User: What surface does this nanobody cover on its target, ribosome-binding factor A from a Gemmatimonadota bacterium?

Target: MPHRYRRADRVDALLKQEIARVMREEVKDPRVGFATVMDVASSPDLRHARIYVSVMGTETEKEETLSALRSASGFVRARVGEEITLKHLPELHFELDRSLEKAARIDAILGGRRTPDPSEE

Starting nanobody: QVQLQESGGGLVQAGGSLRLSCAASGRTSSLRAMGWFRQAPGKEREFVATVNVRKDATVYADFVKGRFTLSRDNAKNMVYLQMNSLKPEDTAVYYCGAGRSTSEVLYANVYQYWGQGTQVTVSS

A model of the two together, with the target as the first chain:
Amino acid sequence: MPHRYRRADRVDALLKQEIARVMREEVKDPRVGFATVMDVASSPDLRHARIYVSVMGTETEKEETLSALRSASGFVRARVGEEITLKHLPELHFELDRSLEKAARIDAILGGRRTPDPSEE
Amino acid sequence: QVQLQESGGGLVQAGGSLRLSCAASGRTSSLRAMGWFRQAPGKEREFVATVNVRKDATVYADFVKGRFTLSRDNAKNMVYLQMNSLKPEDTAVYYCGAGRSTSEVLYANVYQYWGQGTQVTVSS
Repeated sequence: MPHRYRRADRVDALLKQEIARVMREEVKDPRVGFATVMDVASSPDLRHARIYVSVMGTETEKEETLSALRSASGFVRARVGEEITLKHLPELHFELDRSLEKAARIDAILGGRRTPDPSEE
Repeated sequence: QVQLQESGGGLVQAGGSLRLSCAASGRTSSLRAMGWFRQAPGKEREFVATVNVRKDATVYADFVKGRFTLSRDNAKNMVYLQMNSLKPEDTAVYYCGAGRSTSEVLYANVYQYWGQGTQVTVSS
């Protein structure tokens, strides 16, 4: 239910920046492969956020990465909460973004700021 | 700290080959990714290829199209970029970068350590 285009865009942008930083700087699980945060979509009430992650590699590496990020979601949320001041910090739900696999490995990043599927044009 | 030293650049004819090397020294145990970026005059630094130094998994930019191969010597913290079928548009300064994470490796700003660069010039 998208009722807050401008406010949700700001929250999603802040979350994307901080989640990517925490993943890069603080998540140490070796199962995390070549992962890129593509987009963040928070729910209207800001209780939940979907984190779309592109993972490069084999299907096994993708599943291992996603599993590692999901088991780290509480840790990531806590670390994000130390840097962002929100009334509600959403629960984080990591999802695999497959758009880079289908179009071009770099093109999805350039073509779709907030859309997880620029590849099917 | 980590120091990176590139070598292997030079002048080559179109269709030719070069092999770039990057040696990492210092506190290398924290490194998780090592790779190559390139920068042509007046352009942004562009991702070429990177390897996960713990698993030897590699990723390549789309323009590589199988022409370049990234490999690693595990014992020596060395990465090599074998560049075949070189084209004039591959002309650039090639930089070795190293980072402590495998996340966001397509972006130059996530690599903490850089070499000085080595020039590759491909003549027509």

Expert: It covers a hydrophobic patch around target Phe34 and Met56, the exposed strand backbone at Ala35, and Arg24 on a neighbouring helix, using its CDR2 and CDR3 loops. All structures and outcomes here are computed, and none is confirmed by experiment. Each trial is compared with the working design, the best so far.

User: True or false: leucine in place of Ala57, with lysine in place of Leu106, strengthens binding. Ala57 in CDR2 grazes target Phe34 and Glu61; Leu106 in CDR3 rests against target Met56.

Expert: False; predicted binding gets weaker. No reliable pose emerges. A charge beside methionine may be costly, but either substitution could be responsible.

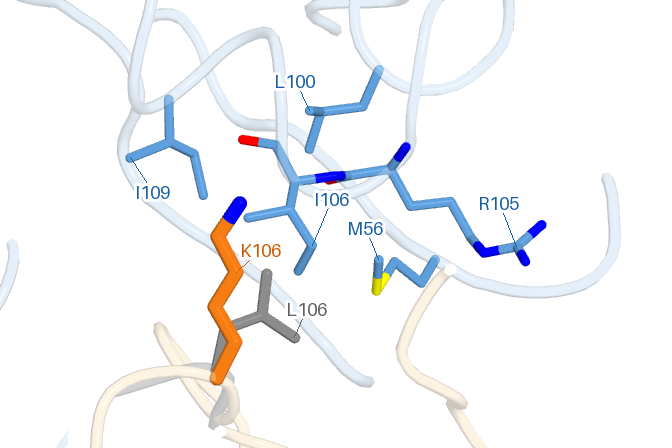
Lysine (orange) in place of Leu106 (gray), overlaid on the earlier pose, with target residues including Met56 and Ile106 in blue. Each close-up shows one of several predicted models, with close polar atoms joined by dashes; the description keeps to bonds found in a majority of the models.

User: Could serine in place of Thr102 weaken the interaction? This CDR3 threonine hydrogen-bonds to the target backbone at Val32, Gly33 and Ala35, and lies against Gly33 and Phe34.

Expert: Yes, it is predicted to weaken it. The pose becomes uncertain. Serine keeps the hydroxyl but lacks the methyl, suggesting that nonpolar packing matters here.

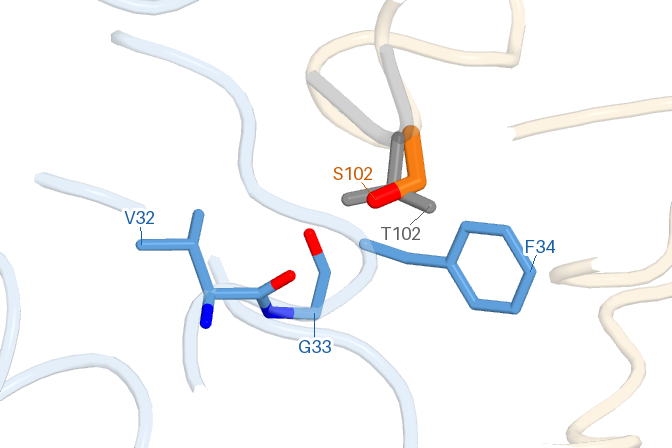
Serine in place of Thr102, overlaid on the earlier pose beside target Val32, Gly33 and Phe34.

User: Assess whether affinity rises or falls with isoleucine in place of Val59 and glutamine in place of Asn109. Val59 in CDR2 touches target Phe34 and Met56; Asn109 in CDR3 has no stable contact.

Expert: Likely neither; predicted affinity holds. The pose shifts, but Ile59 keeps the same hydrophobic partners and Gln109 finds none. Neither is kept.

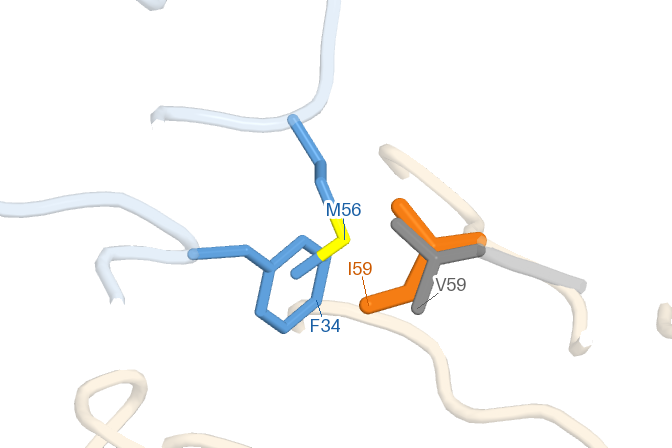
Isoleucine in place of Val59, beside target Phe34 and Met56.

User: True or false: lysine in place of Arg54, with phenylalanine in place of Tyr107, strengthens binding. Arg54 in CDR2 has no lasting contact; Tyr107 in CDR3 brushes target Thr36.

Expert: False; computed binding is essentially unchanged. Neither new residue engages the target steadily, which probably explains it. The working design stays.

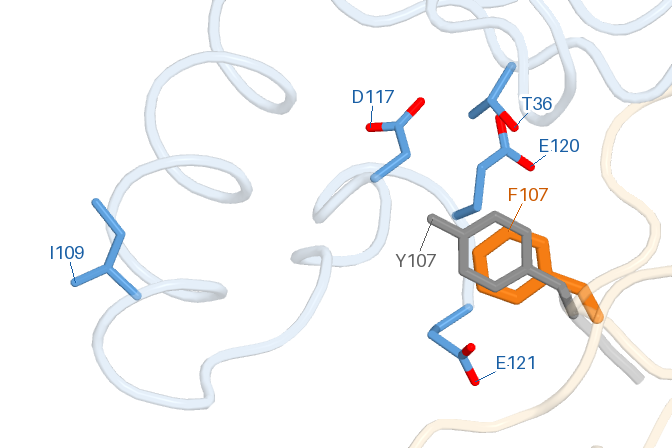
Phenylalanine in place of Tyr107, with target Thr36 and Ile109.

User: Could serine in place of Ala57, with leucine in place of Tyr107, weaken the interaction? Both originals only skim the target.

Expert: Unlikely; it is expected to stay similar. In a shifted pose, Ser57 hydrogen-bonds to target Glu61 and Leu107 lacks a steady partner. The new bond may merely replace one to water. Neither is kept.

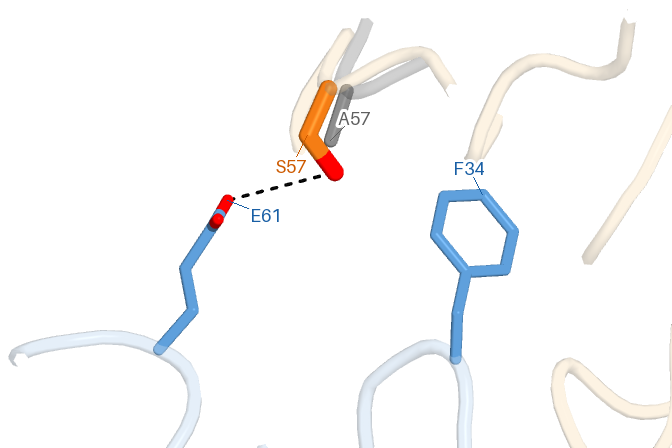
Serine in place of Ala57, near target Phe34 and Glu61.

User: Assess arginine in place of Ser101 with threonine in place of Val110. Both CDR3 residues lean on target Arg24, and Ser101 hydrogen-bonds to its backbone.

Expert: The variant is predicted to lose affinity. Its placement is uncertain. Arginine may crowd or repel target Arg24, while threonine makes a nonpolar contact more polar.

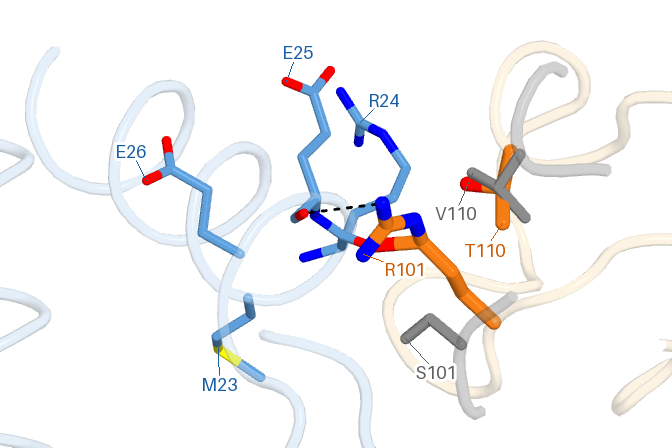
Arginine in place of Ser101 and threonine in place of Val110, near target Met23 through Glu26.

User: True or false: methionine in place of the lightly touching Ala57, with tryptophan in place of Glu104, strengthens binding. Glu104 in CDR3 contacts target Thr36 and hydrogen-bonds to the backbone of Ala35 and Val37.

Expert: False; modelled binding weakens. There is no dependable pose. Tryptophan may disturb the pairing with the strand, though methionine could contribute.

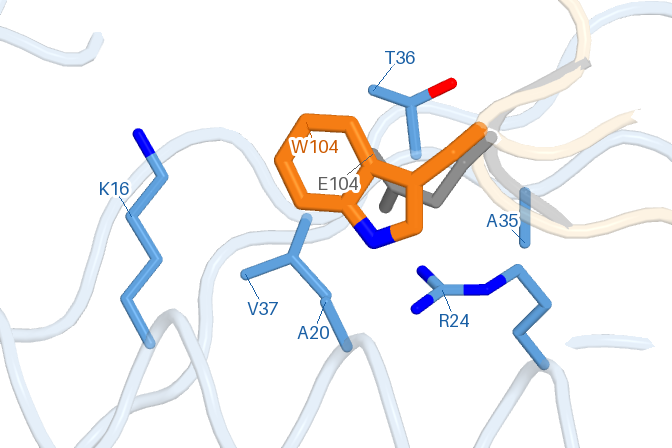
Tryptophan in place of Glu104, overlaid on the earlier pose near target Arg24, Ala35, Thr36 and Val37.

User: Could isoleucine in place of Val59, threonine in place of Ser103 and phenylalanine in place of Tyr107 weaken the interaction? The originals meet target Phe34 and Met56, Arg24, and, faintly, Thr36, respectively.

Expert: Unlikely; they are predicted to strengthen it. Thr103 in CDR3 reaches target Met23 as well as Arg24, while the others keep their partners. Its added methyl is a plausible cause, though not isolated. All three enter the working design.

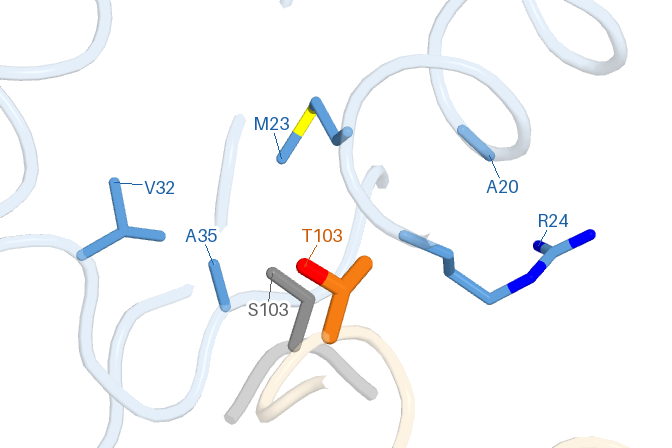
Threonine in place of Ser103, beside target Met23 and Arg24.

User: Assess tryptophan in place of Lys55, glutamine in place of Glu104 and serine in place of Phe107. Lys55 in CDR2 forms a salt bridge with target Glu64, Glu104 now forms one with target Arg24, and Phe107 grazes target Thr36.

Expert: A large loss of affinity is predicted. No convincing pose remains, perhaps because both salt bridges are removed at once.

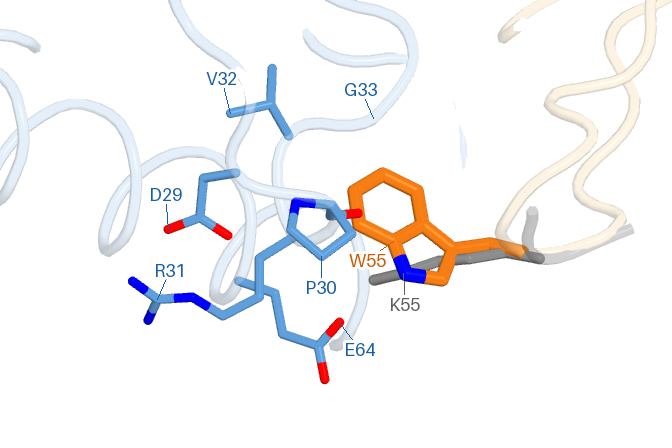
Tryptophan in place of Lys55, overlaid on the earlier pose near target Pro30, Arg31 and Glu64.

User: True or false: valine in place of Ile59, with asparagine in place of Thr103, strengthens binding. Ile59 touches target Phe34 and Met56; Thr103 touches target Met23 and Arg24.

Expert: False; predicted binding gets much weaker. The pose is unresolved. Valine served earlier, so suspicion falls on asparagine, whose polar amide may fit poorly beside target Met23.

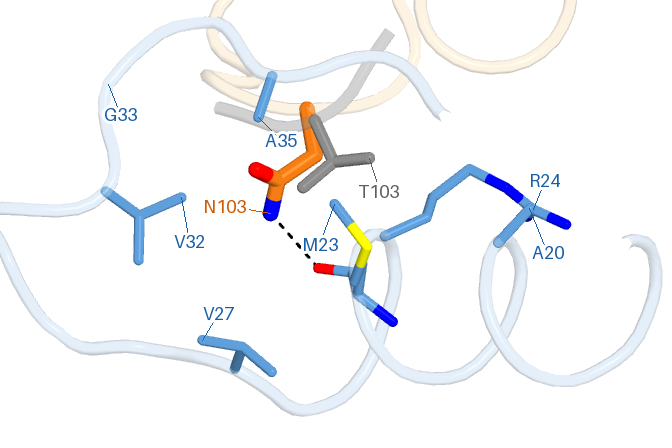
Asparagine in place of Thr103, near target Met23 and Arg24.

User: Could glutamate in place of Ala57, which still skims target Phe34 and Glu61, weaken the interaction?

Expert: Unlikely; the computed interaction strengthens. Glu57 presses against target Glu61 despite their like charges, so local chemistry hardly explains it. The gain may arise elsewhere: the binder's framework Phe47 now meets target Ile106, and its Asp62 meets target Ala104 and the Arg105 backbone. Glu57 is carried forward.

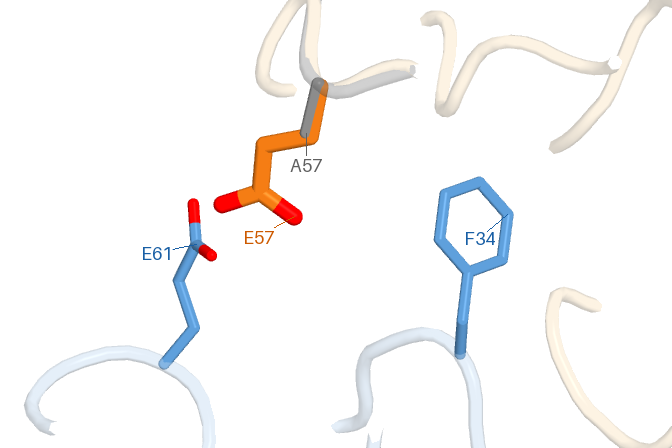
Glutamate in place of Ala57 near target Phe34 and Glu61, with the old binder overlaid on the new pose.

User: Assess asparagine in place of Val51 with leucine in place of Ser101. Val51 in CDR2 brushes target Phe34; Ser101 touches and hydrogen-bonds to target Arg24.

Expert: Affinity is expected to fall sharply. No trustworthy pose appears. Leucine may be too bulky beside target Arg24, though Asn51 may also hurt.

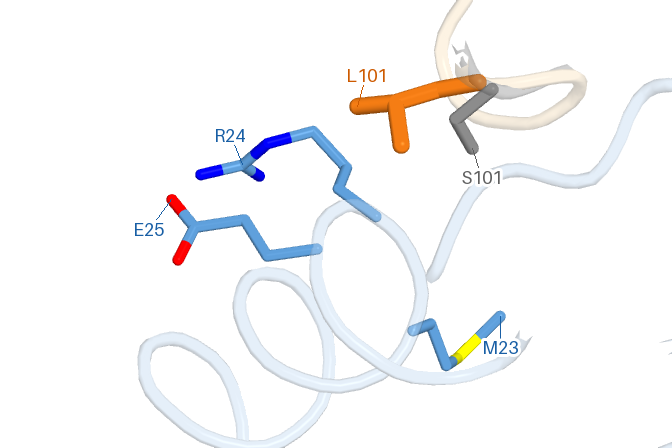
Leucine in place of Ser101, overlaid on the earlier pose near target Met23, Arg24 and Glu25.

User: True or false: glutamine in place of Asn109, which has no steady target partner, strengthens binding on its own.

Expert: False; modelled binding gets far weaker. Gln109 gains no partner, but the pose shifts and the new framework contacts vanish. The earlier design that tolerated glutamine lacked those contacts, which may explain the difference.

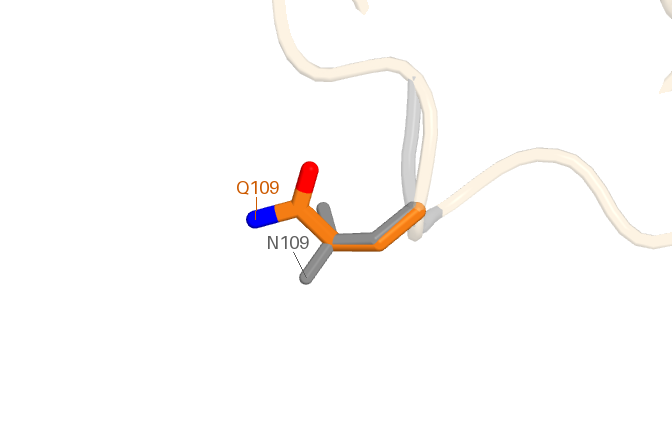
Glutamine in place of Asn109, with the old binder overlaid on the new pose and no target residue close enough to draw.

User: Could histidine in place of Ser101, with serine in place of Thr102, weaken the interaction? The originals hold target Arg24 and the stretch from Val32 to Ala35.

Expert: Yes, the predicted weakening is large. The pose is unreliable. Serine at binder position 102 already hurt alone, and histidine may add crowding.

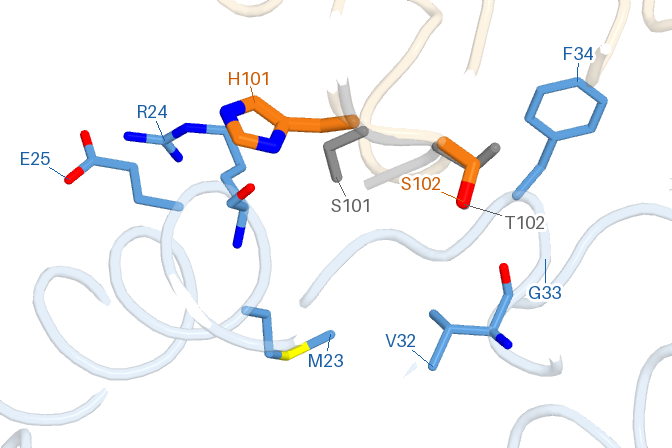
Histidine in place of Ser101 and serine in place of Thr102, overlaid on the earlier pose near target Arg24 and Phe34.

User: Assess serine in place of Glu57 with alanine in place of Gly99. Glu57 sits against target Glu61; Gly99 in CDR3 has no stable contact.

Expert: The variant is predicted to gain affinity. Ser57 only grazes target Phe34 and Glu61, and Ala99 has no regular partner. Relieving repulsion or stiffening the loop could each help. Both join the working design.

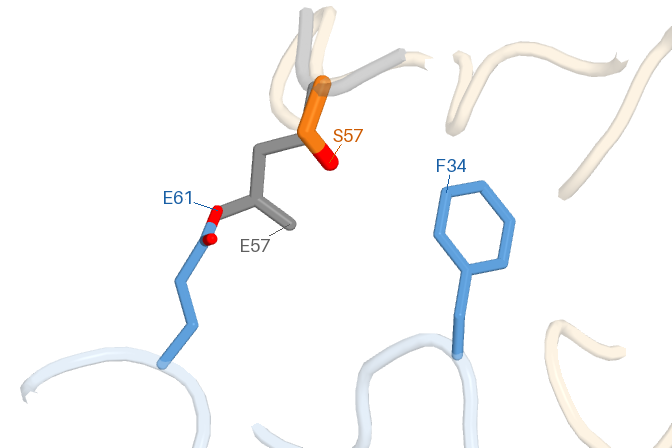
Serine in place of Glu57, near target Phe34 and Glu61.

User: True or false: glutamate in place of Arg32, leucine in place of Val51 and leucine in place of Thr102 strengthen binding. Arg32 in CDR1 hydrogen-bonds to the backbone of target Lys28, Val51 brushes target Phe34, and Thr102 grips target Val32 through Ala35.

Expert: False; predicted binding is essentially unchanged. Glu32 loses the contact and Leu51 still brushes target Phe34. Leu102 gives up the hydrogen bonds but stays against target Gly33 and Phe34, so packing may compensate. None is kept.

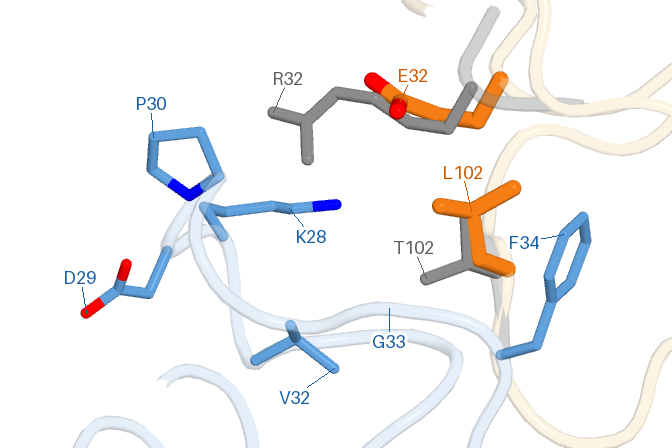
Leucine in place of Thr102 and glutamate in place of Arg32, near target Lys28, Gly33 and Phe34.

User: Which design is best overall?

Expert: The working design with Ser57, Ile59, Ala99, Thr103 and Phe107 is predicted to bind far better than the start, with a confidently modelled interface.

Its sequence: QVQLQESGGGLVQAGGSLRLSCAASGRTSSLRAMGWFRQAPGKEREFVATVNVRKDSTIYADFVKGRFTLSRDNAKNMVYLQMNSLKPEDTAVYYCGAARSTTEVLFANVYQYWGQGTQVTVSS

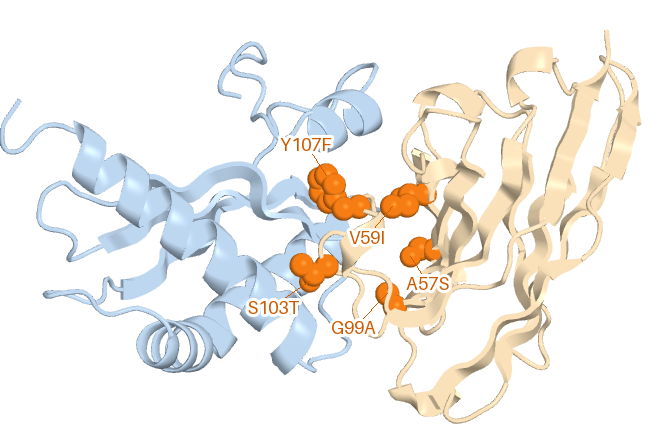
The final complex, with the target pale blue, the binder pale orange and the changed side chains as orange spheres.

User: What does this target want from a binder?

Expert: The predictions favor a CDR3 fitted closely between target Arg24 and the strand at Ala35: small Ser101, nonpolar bulk at 102, Thr103 toward target Met23, and Glu104 pairing with both the strand and target Arg24. Binder Ile59 and Val105 cover target Phe34, helped by Thr50 and Asn52, while Lys55 complements target Glu64.

They also favor reaching the target's helix from Arg105 to Leu110, through hydrophobic binder Phe47, Leu106 and Phe107 and hydrogen bonds from binder Asp62.

In the binder, they argue against serine at 102 and, once that helix is engaged, glutamine at 109. Bulky residues at 101, asparagine at 103, lysine at 106 and replacing Lys55 or Glu104 also look unfavorable, though that evidence comes only from combined substitutions.